Biochemist: What is the target, and where does the binder sit?

Structural biologist: It is a (2Fe-2S)-binding protein from Actinomycetes, possibly a single domain. The binder, a nanobody, covers a patch of helix, strand and loop. All structures here are models, so every effect on binding is a prediction.

Biochemist: The target sequence is: MPVKVGKTKDIAPGQMQVVDVEGTTVNVANAQGHLYAFDDTCTHQGCSLARGKLDGITVTCPCHGSQFDVTSGAVLRGPATRPVRSWAVQIEREDVLVQTPDEK

The starting nanobody, numbered sequentially along its chain, is: QVQLQESGGGLVQPGGSLRLSCAASGSISSIIQMGWYRQDPGKGRELVALIYDDGDTYYAGSVKGRFTISRDNAKNTVYLEMSSLKPEDTAVYYCNALASDESGLSNNFWGQGTQVTVSS

Computed backbone of the complex, before any changes:
């Protein structure tokens, strides 16, 4: 079930917000004018990615400098080795909806 | 299906001005935001400016004060007024629109790009 997490203008380019979606901490990022959602927990040692920096489509974890591509969740630079999960983002009018990813 | 058509690109001398236009057509219920992006050869696409349906704007730092984005909602058209152009502004400029169909779901659509060249 998609969950409304805010409005498109709430998150300006280069900004990230953390929302709770059914018990999971989800990062919603505006990368160059487009919204993406992914698990906020860095896969290295669990730091919050929202406390890091977003440059273009790259988020840098504040603890040890792991980098992820926010469009896919893929690791761009270690020490992290596993991706973060991506969540589907839908826009209905101005509303941002996030959908739990499939468990597979 | 939404189609975006850019126009207004060309060759201009440093310090000159250009006006880019992008018209959206197709199955459009509403356009939430429109924007301009640019891409240098061998580099990724860079956000230049956004305009939202309520008229709010955003500008990249490199163009703030020199470029002005505007839109004509009746024509589903976005404009980029570029002034004080520099060689560094040379790029292919792409139009982007976040547009919805009758279902209310929104998707991103891209134009094919228009070349802007700033050279003496």
């Amino acid at each position: 079930m998609p969950v409304k997490v805010g409005k498109t203008k709430d998150i300006a380019p280069g900004q990230m917000q953390v929302v709770d979606v059914e018990g999971t901490t989800v990062n919603v990022a505006n990368a160059q004018g487009h919204l993406y959602a992914f698990d906020d927990t860095c896969t290295h040692q669990g730091c919050s990615l929202a406390r890091g920096k977003l440059d273009g489509i790259t988020v840098t974890c504040p603890c040890h400098g792991s980098q992820f591509d926010v469009t896919s969740g893929a690791v761009l630079r270690g020490p992290a080795t596993r991706p973060v999960r991506s969540w589907a983002v839908q826009i209905e009018r101005e509303d941002v909806l996030v959908q739990t990813p499939d468990e597979k | 299906q939404v189609q975006l058509q850019e126009s207004g690109g060309g060759l201009v001398q440093p310090g000159g001005s250009l006006r880019l236009s992008c018209a959206a057509s197709g199955s459009i219920s509403s356009i939430i935001q429109m924007g301009w992006y640019r891409q240098d050869p061998g580099k990724g696409r860079e956000l230049v400016a956004l305009i939202y349906d309520d008229g709010d704007t955003y500008y990249a730092g490199s163009v703030k004060g020199r470029f002005t984005i505007s839109r004509d909602n009746a024509k589903n058209t976005v404009y980029l007024e570029m002034s004080s152009l520099k060689p560094e502004d040379t790029a292919v400029y792409y139009c982007n629109a976040l547009a919805s169909d009758e279902s209310g779901l929104s998707n991103n659509f891209w134009g094919q790009g228009t070349q802007v060249t700033v050279s003496s």

Which residues form the site?

Structural biologist: The target offers helical T8 and K9, strand residues H34, I91 and E92, and loop residues P13, Q32, G33, R93 and E94. Each variant is compared with the parent sequence, the best design so far.

Biochemist: Does I to L at position 32, with S to M at position 106, give tighter binding?

Structural biologist: Yes, it is predicted to bind more tightly, and both substitutions carry forward. In CDR1, position 32 shifts from the target's R93 to T8 and E94. In CDR3, M106 keeps serine's backbone hydrogen bond and packing with target I91 and also reaches R93, although binder L105 loses its packing against E92. Methionine's longer nonpolar chain may suit that surface, but either substitution could supply the gain.

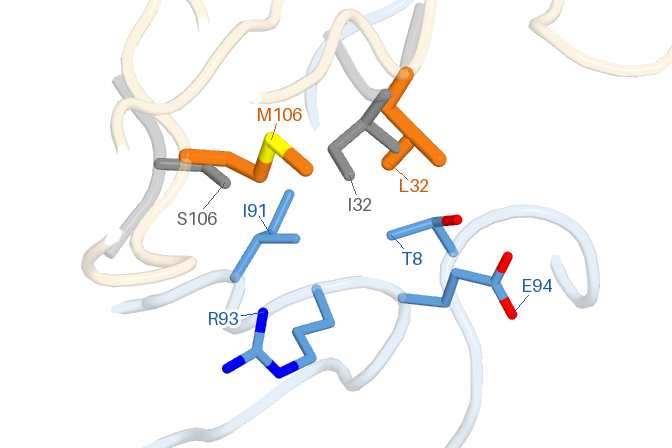
I to L at position 32 and S to M at position 106 near target T8, I91, R93 and E94, with old side chains gray, new ones orange and target residues blue. Throughout, dashed lines are the polar contacts of just the one model drawn; the text follows the consensus of the predictions, so the two can differ.

Biochemist: Do Y to T at position 58 and L to Y at position 105 help or harm?

Structural biologist: They harm predicted binding greatly, leaving no reliable pose. In the parent, CDR2's Y58 rests on target P13, while L105 only grazes Q90, I91 and E92. Aromatic rings stack well on proline, and threonine may be too small to compensate.

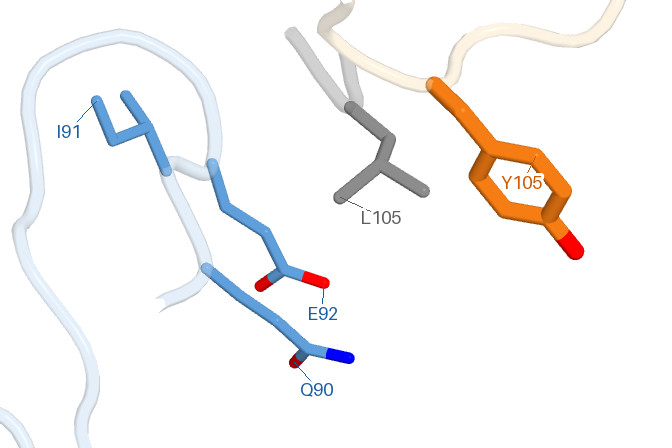
L to Y at position 105, overlaid on the parent's pose, near target Q90, I91 and E92.

Biochemist: Does Y to E at position 58, with N to L at position 108, reduce binding?

Structural biologist: Yes, sharply in the prediction, and the binder cannot be placed confidently. The ring against target P13 goes again, and leucine cannot make the hydrogen bond that CDR3's N108 forms with target H34. Either loss could matter.

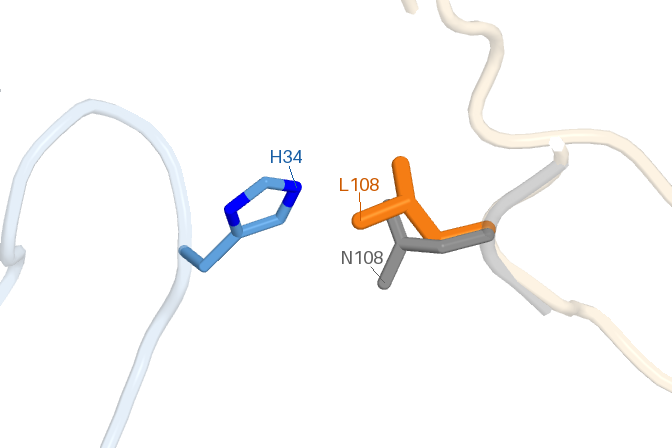
N to L at position 108, overlaid on the parent's pose, near target H34.

Biochemist: With D to F at position 54 and Y to R at position 58, is the nanobody a weaker or stronger partner?

Structural biologist: Much weaker, the model suggests, with no dependable pose. Phenylalanine cannot replace the salt bridge from CDR2's D54 to target K9, and flexible arginine is probably a poor stand-in for a ring on P13.

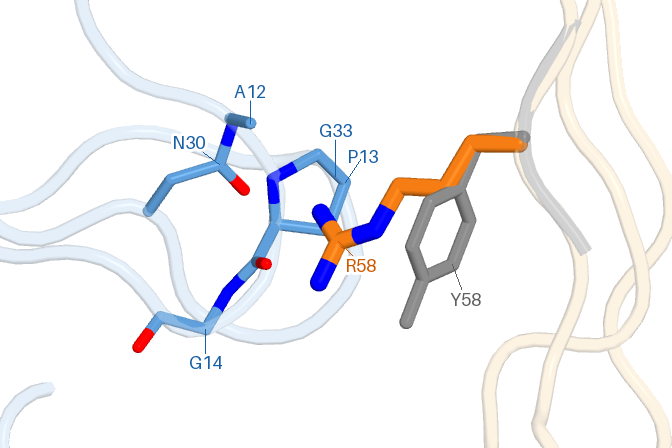
Y to R at position 58, overlaid on the parent's pose, near target A12, P13, G14, N30 and G33.

Biochemist: Classify M to W at position 106 with N to S at position 108: stronger, weaker or no change?

Structural biologist: A far weaker predicted binder, without a settled pose. Tryptophan may be too bulky where methionine lies on target I91 and R93, and serine may be too short to reach H34.

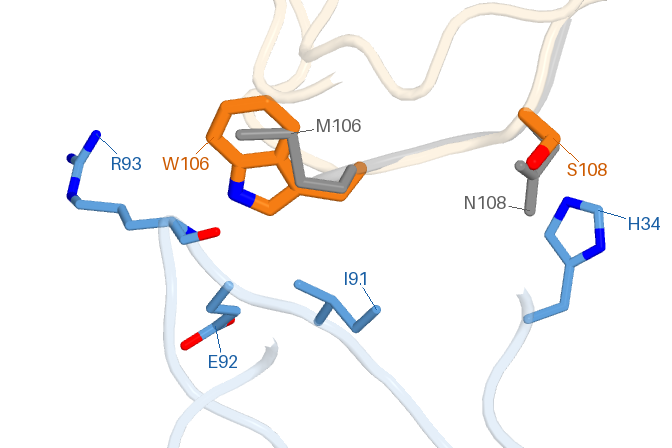
M to W at position 106 and N to S at position 108, overlaid on the parent's pose, near target H34, I91, E92 and R93.

Biochemist: Briefly, S to R at position 30, L to I at position 105, and binding?

Structural biologist: The pair improves predicted binding and joins the parent sequence. CDR1's S30 has no consistent target contact, whereas arginine packs against target E94 and forms a salt bridge with it. I105 merely brushes I91, so the new charge pair is the likelier cause, though it isn't isolated.

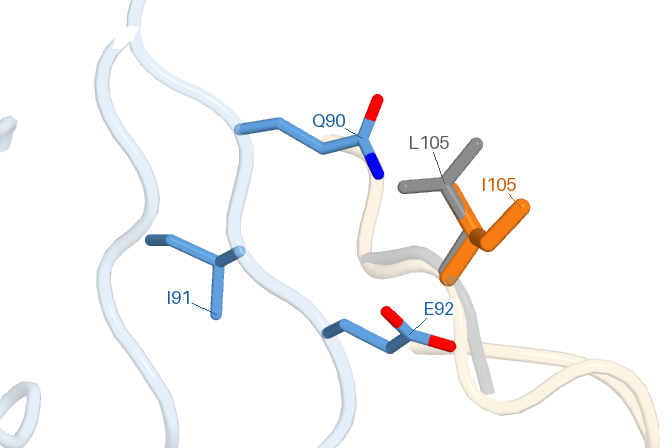
L to I at position 105 near target Q90, I91 and E92.

Biochemist: Does D to K at position 54, with L to W at position 98, tighten binding?

Structural biologist: No, modeled binding is far weaker, and the pose is uncertain. Lysine puts a positive charge where aspartate pairs with target K9. CDR3's L98 only lightly touches target I91, but there may be no room for tryptophan.

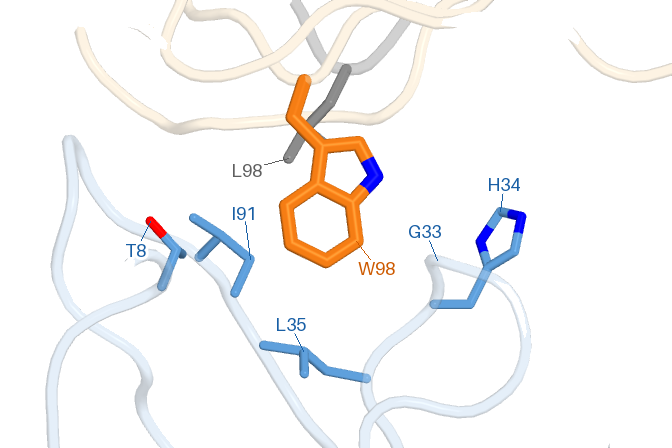
L to W at position 98 near target T8, G33, H34, L35 and I91.

Biochemist: Do D to A at position 54 and I to L at position 105 help or harm?

Structural biologist: They harm predicted binding badly. Alanine loses the salt bridge to target K9, binder D56 also lets go of K9, and binder D53 lies near the like-charged target E94. L105 only skims Q90 and I91 and occurs in earlier parents, so I suspect the missing aspartate.

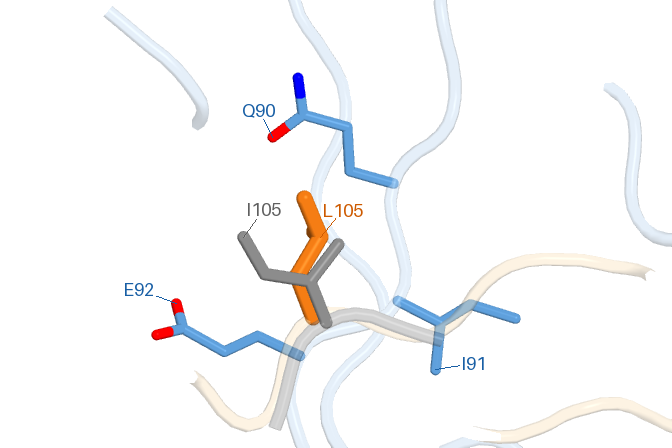
I to L at position 105 near target Q90, I91 and E92.

Biochemist: Does Y to E at position 52, with G to Y at position 104, reduce binding?

Structural biologist: Yes, a large drop is predicted, with no trustworthy pose. CDR2 loses the ring that packs on target K9. In CDR3, G104 makes a backbone hydrogen bond with target R93, an arrangement a large side chain might disturb.

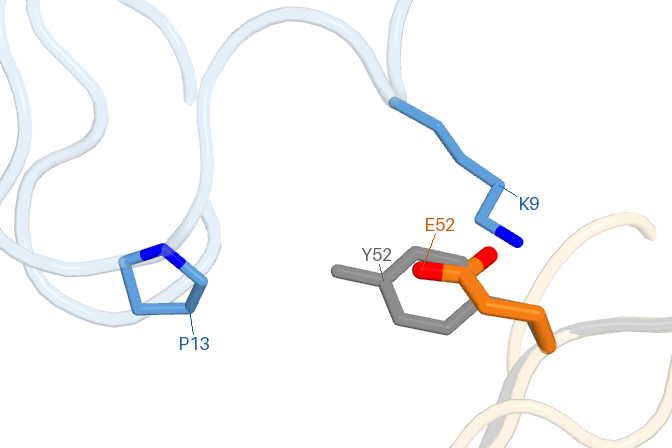
Y to E at position 52, overlaid on the parent's pose, near target K9 and P13.

Biochemist: Is the variant with Y to Q at position 52 and D to Q at position 56 weaker or stronger?

Structural biologist: Apparently neither in the model, so the parent stays. Q52 still packs against target K9, while Q56 gives up both aspartate's packing and its salt bridge there, and binder D53 sits near target E94. Neither the ring at 52 nor the charge at 56 seems essential, perhaps because D54 remains.

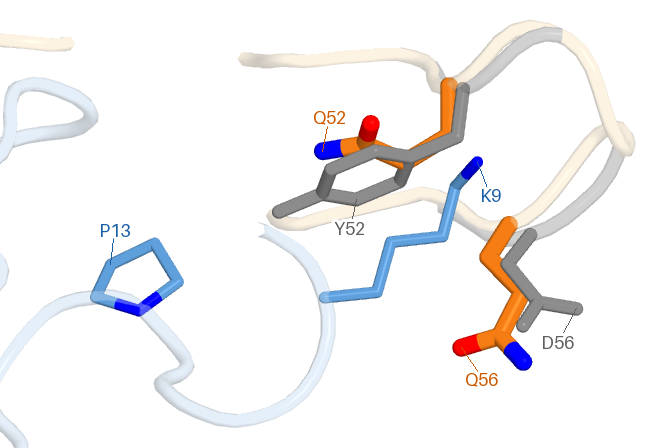
Y to Q at position 52 and D to Q at position 56 near target K9 and P13.

Biochemist: Which bin takes L to I at position 32 with D to E at position 56: stronger, weaker or unchanged?

Structural biologist: Weaker by a wide predicted margin, with no convincing pose. The parent's L32 touches target T8, and its D56 pairs with K9. Yet isoleucine is the starting residue and glutamate keeps the charge, so the contacts don't explain this.

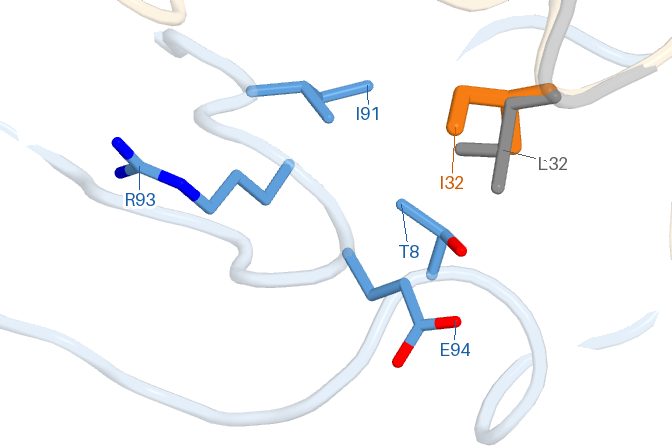
L to I at position 32, overlaid on the parent's pose, near target T8, I91, R93 and E94.

Biochemist: And the effect of L to R at position 50 with Y to R at position 58?

Structural biologist: It severely impairs computed binding, and no clear pose emerges. CDR2's L50 sits lightly against target P13 and G33, and Y58 covers P13. Two long, charged side chains probably suit that uncharged spot poorly.

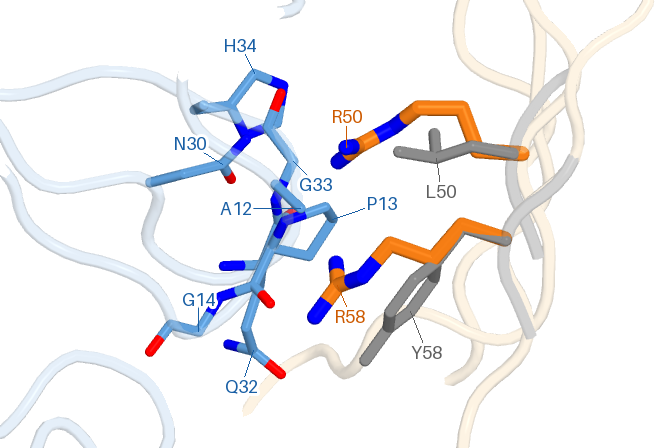
L to R at position 50 and Y to R at position 58, overlaid on the parent's pose, near target P13, Q32, G33 and H34.

Biochemist: Does Y to D at position 58, with S to G at position 103, bind more tightly?

Structural biologist: No, expected binding is much weaker, and placement is unreliable. Aspartate offers target P13 little nonpolar surface. S103 hardly meets target E92 and R93, though glycine could loosen CDR3.

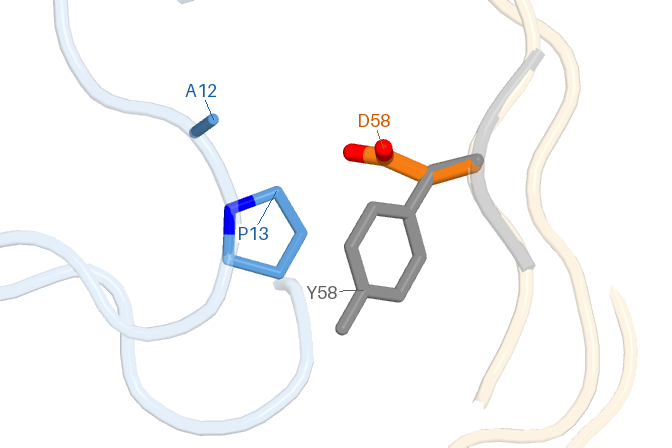
Y to D at position 58, overlaid on the parent's pose, near target A12 and P13.

Biochemist: Do L to F at position 32 and Y to E at position 58 help or harm?

Structural biologist: They do major harm in the prediction, again leaving the pose unresolved. Phenylalanine may crowd target T8 where leucine fits, and P13 loses its aromatic partner. Every replacement of Y58 fares badly, although each comes with another substitution.

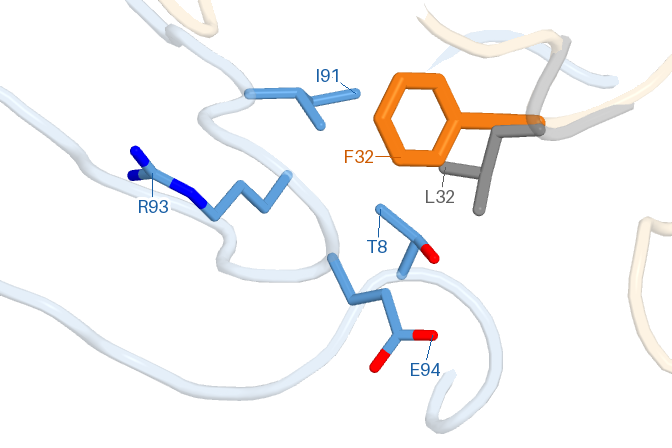
L to F at position 32, overlaid on the parent's pose, near target T8, I91, R93 and E94.

Biochemist: Does R to D at position 30, with Y to Q at position 52, reduce binding?

Structural biologist: Yes, predicted binding falls steeply, with no credible pose. Aspartate would replace the salt bridge to target E94 with repulsion. Q52 can pack on target K9 and is tolerated alongside Q56, so the charge reversal is the likelier cause.

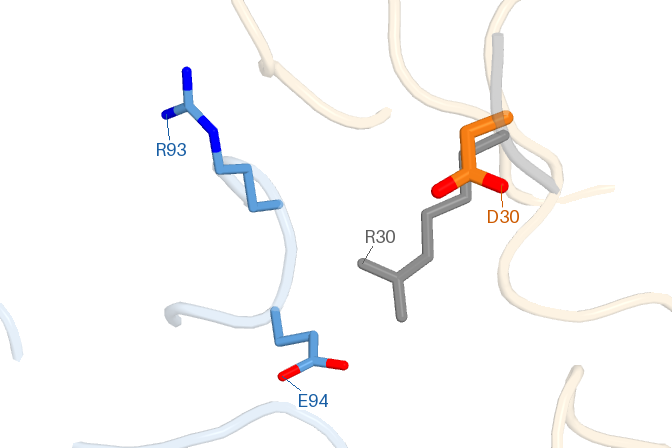
R to D at position 30, overlaid on the parent's pose, near target R93 and E94.

Biochemist: Do M to W at position 34 and N to H at position 108 make a weaker or stronger partner?

Structural biologist: Stronger, it appears from the model, and both are kept. H108 retains the hydrogen bond to target H34 and adds packing against it. The binder's position 34, in CDR1, makes no steady target contact before or after, so any effect is probably indirect. Binder Y37 and L98 gain packing on target Q32 and I91, respectively, while D56 loses packing on K9 and D53 lies near E94. The two substitutions can't be separated.

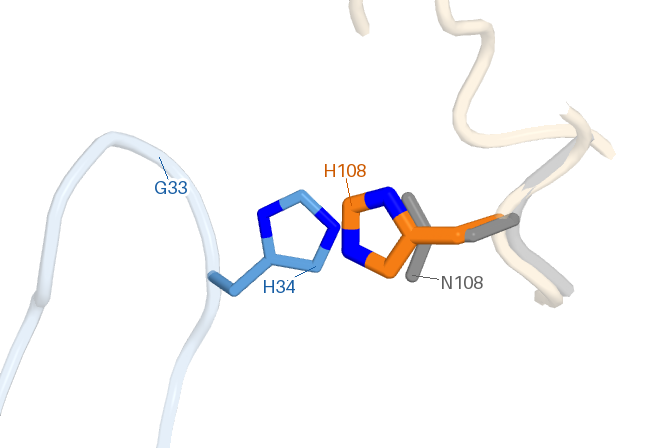
N to H at position 108 near target G33 and H34.

Biochemist: Which design is best overall?

Structural biologist: That last variant, carrying R30, L32, W34, I105, M106 and H108. It has a confidently modeled interface and far better predicted binding than the start.

Its sequence is: QVQLQESGGGLVQPGGSLRLSCAASGSISRILQWGWYRQDPGKGRELVALIYDDGDTYYAGSVKGRFTISRDNAKNTVYLEMSSLKPEDTAVYYCNALASDESGIMNHFWGQGTQVTVSS

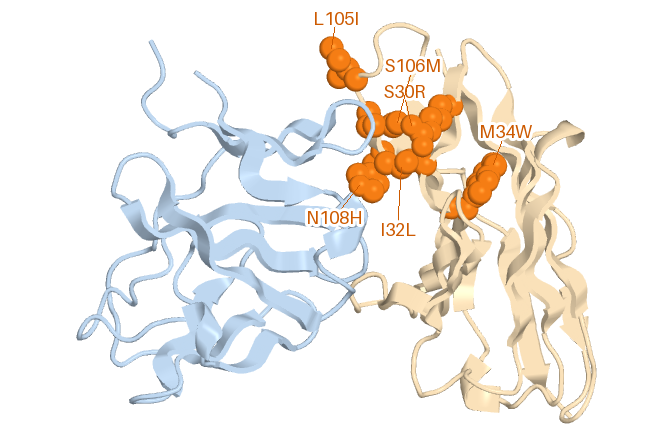
The final complex, with the target pale blue, the binder pale orange and side chains that differ from the start as orange spheres.

Biochemist: So what does this target want from a binder?

Structural biologist: The predictions favor complementary charges, with binder R30 facing target E94 and D54 facing K9. They favor aromatic Y58 on P13, leucine at 32 against T8 and E94, and methionine at 106 over I91 and R93. Position 108 seems to need a hydrogen-bonding side chain that reaches H34, ideally histidine. Binder G104 and M106 hold the target's backbone at R93 and I91, while Q33 and the framework's Y37, R45, L47 and W110 engage the stretch from target Q32 to H34.

Positions 52 and 56 tolerate glutamine together. The predictions argue against reversing the charge at 30 or 54, removing the acid at 54, replacing Y58 with small or charged residues, or putting bulky rings at 32, 98, 104, 105 or 106. Because substitutions come in pairs, each single-position preference remains an inference.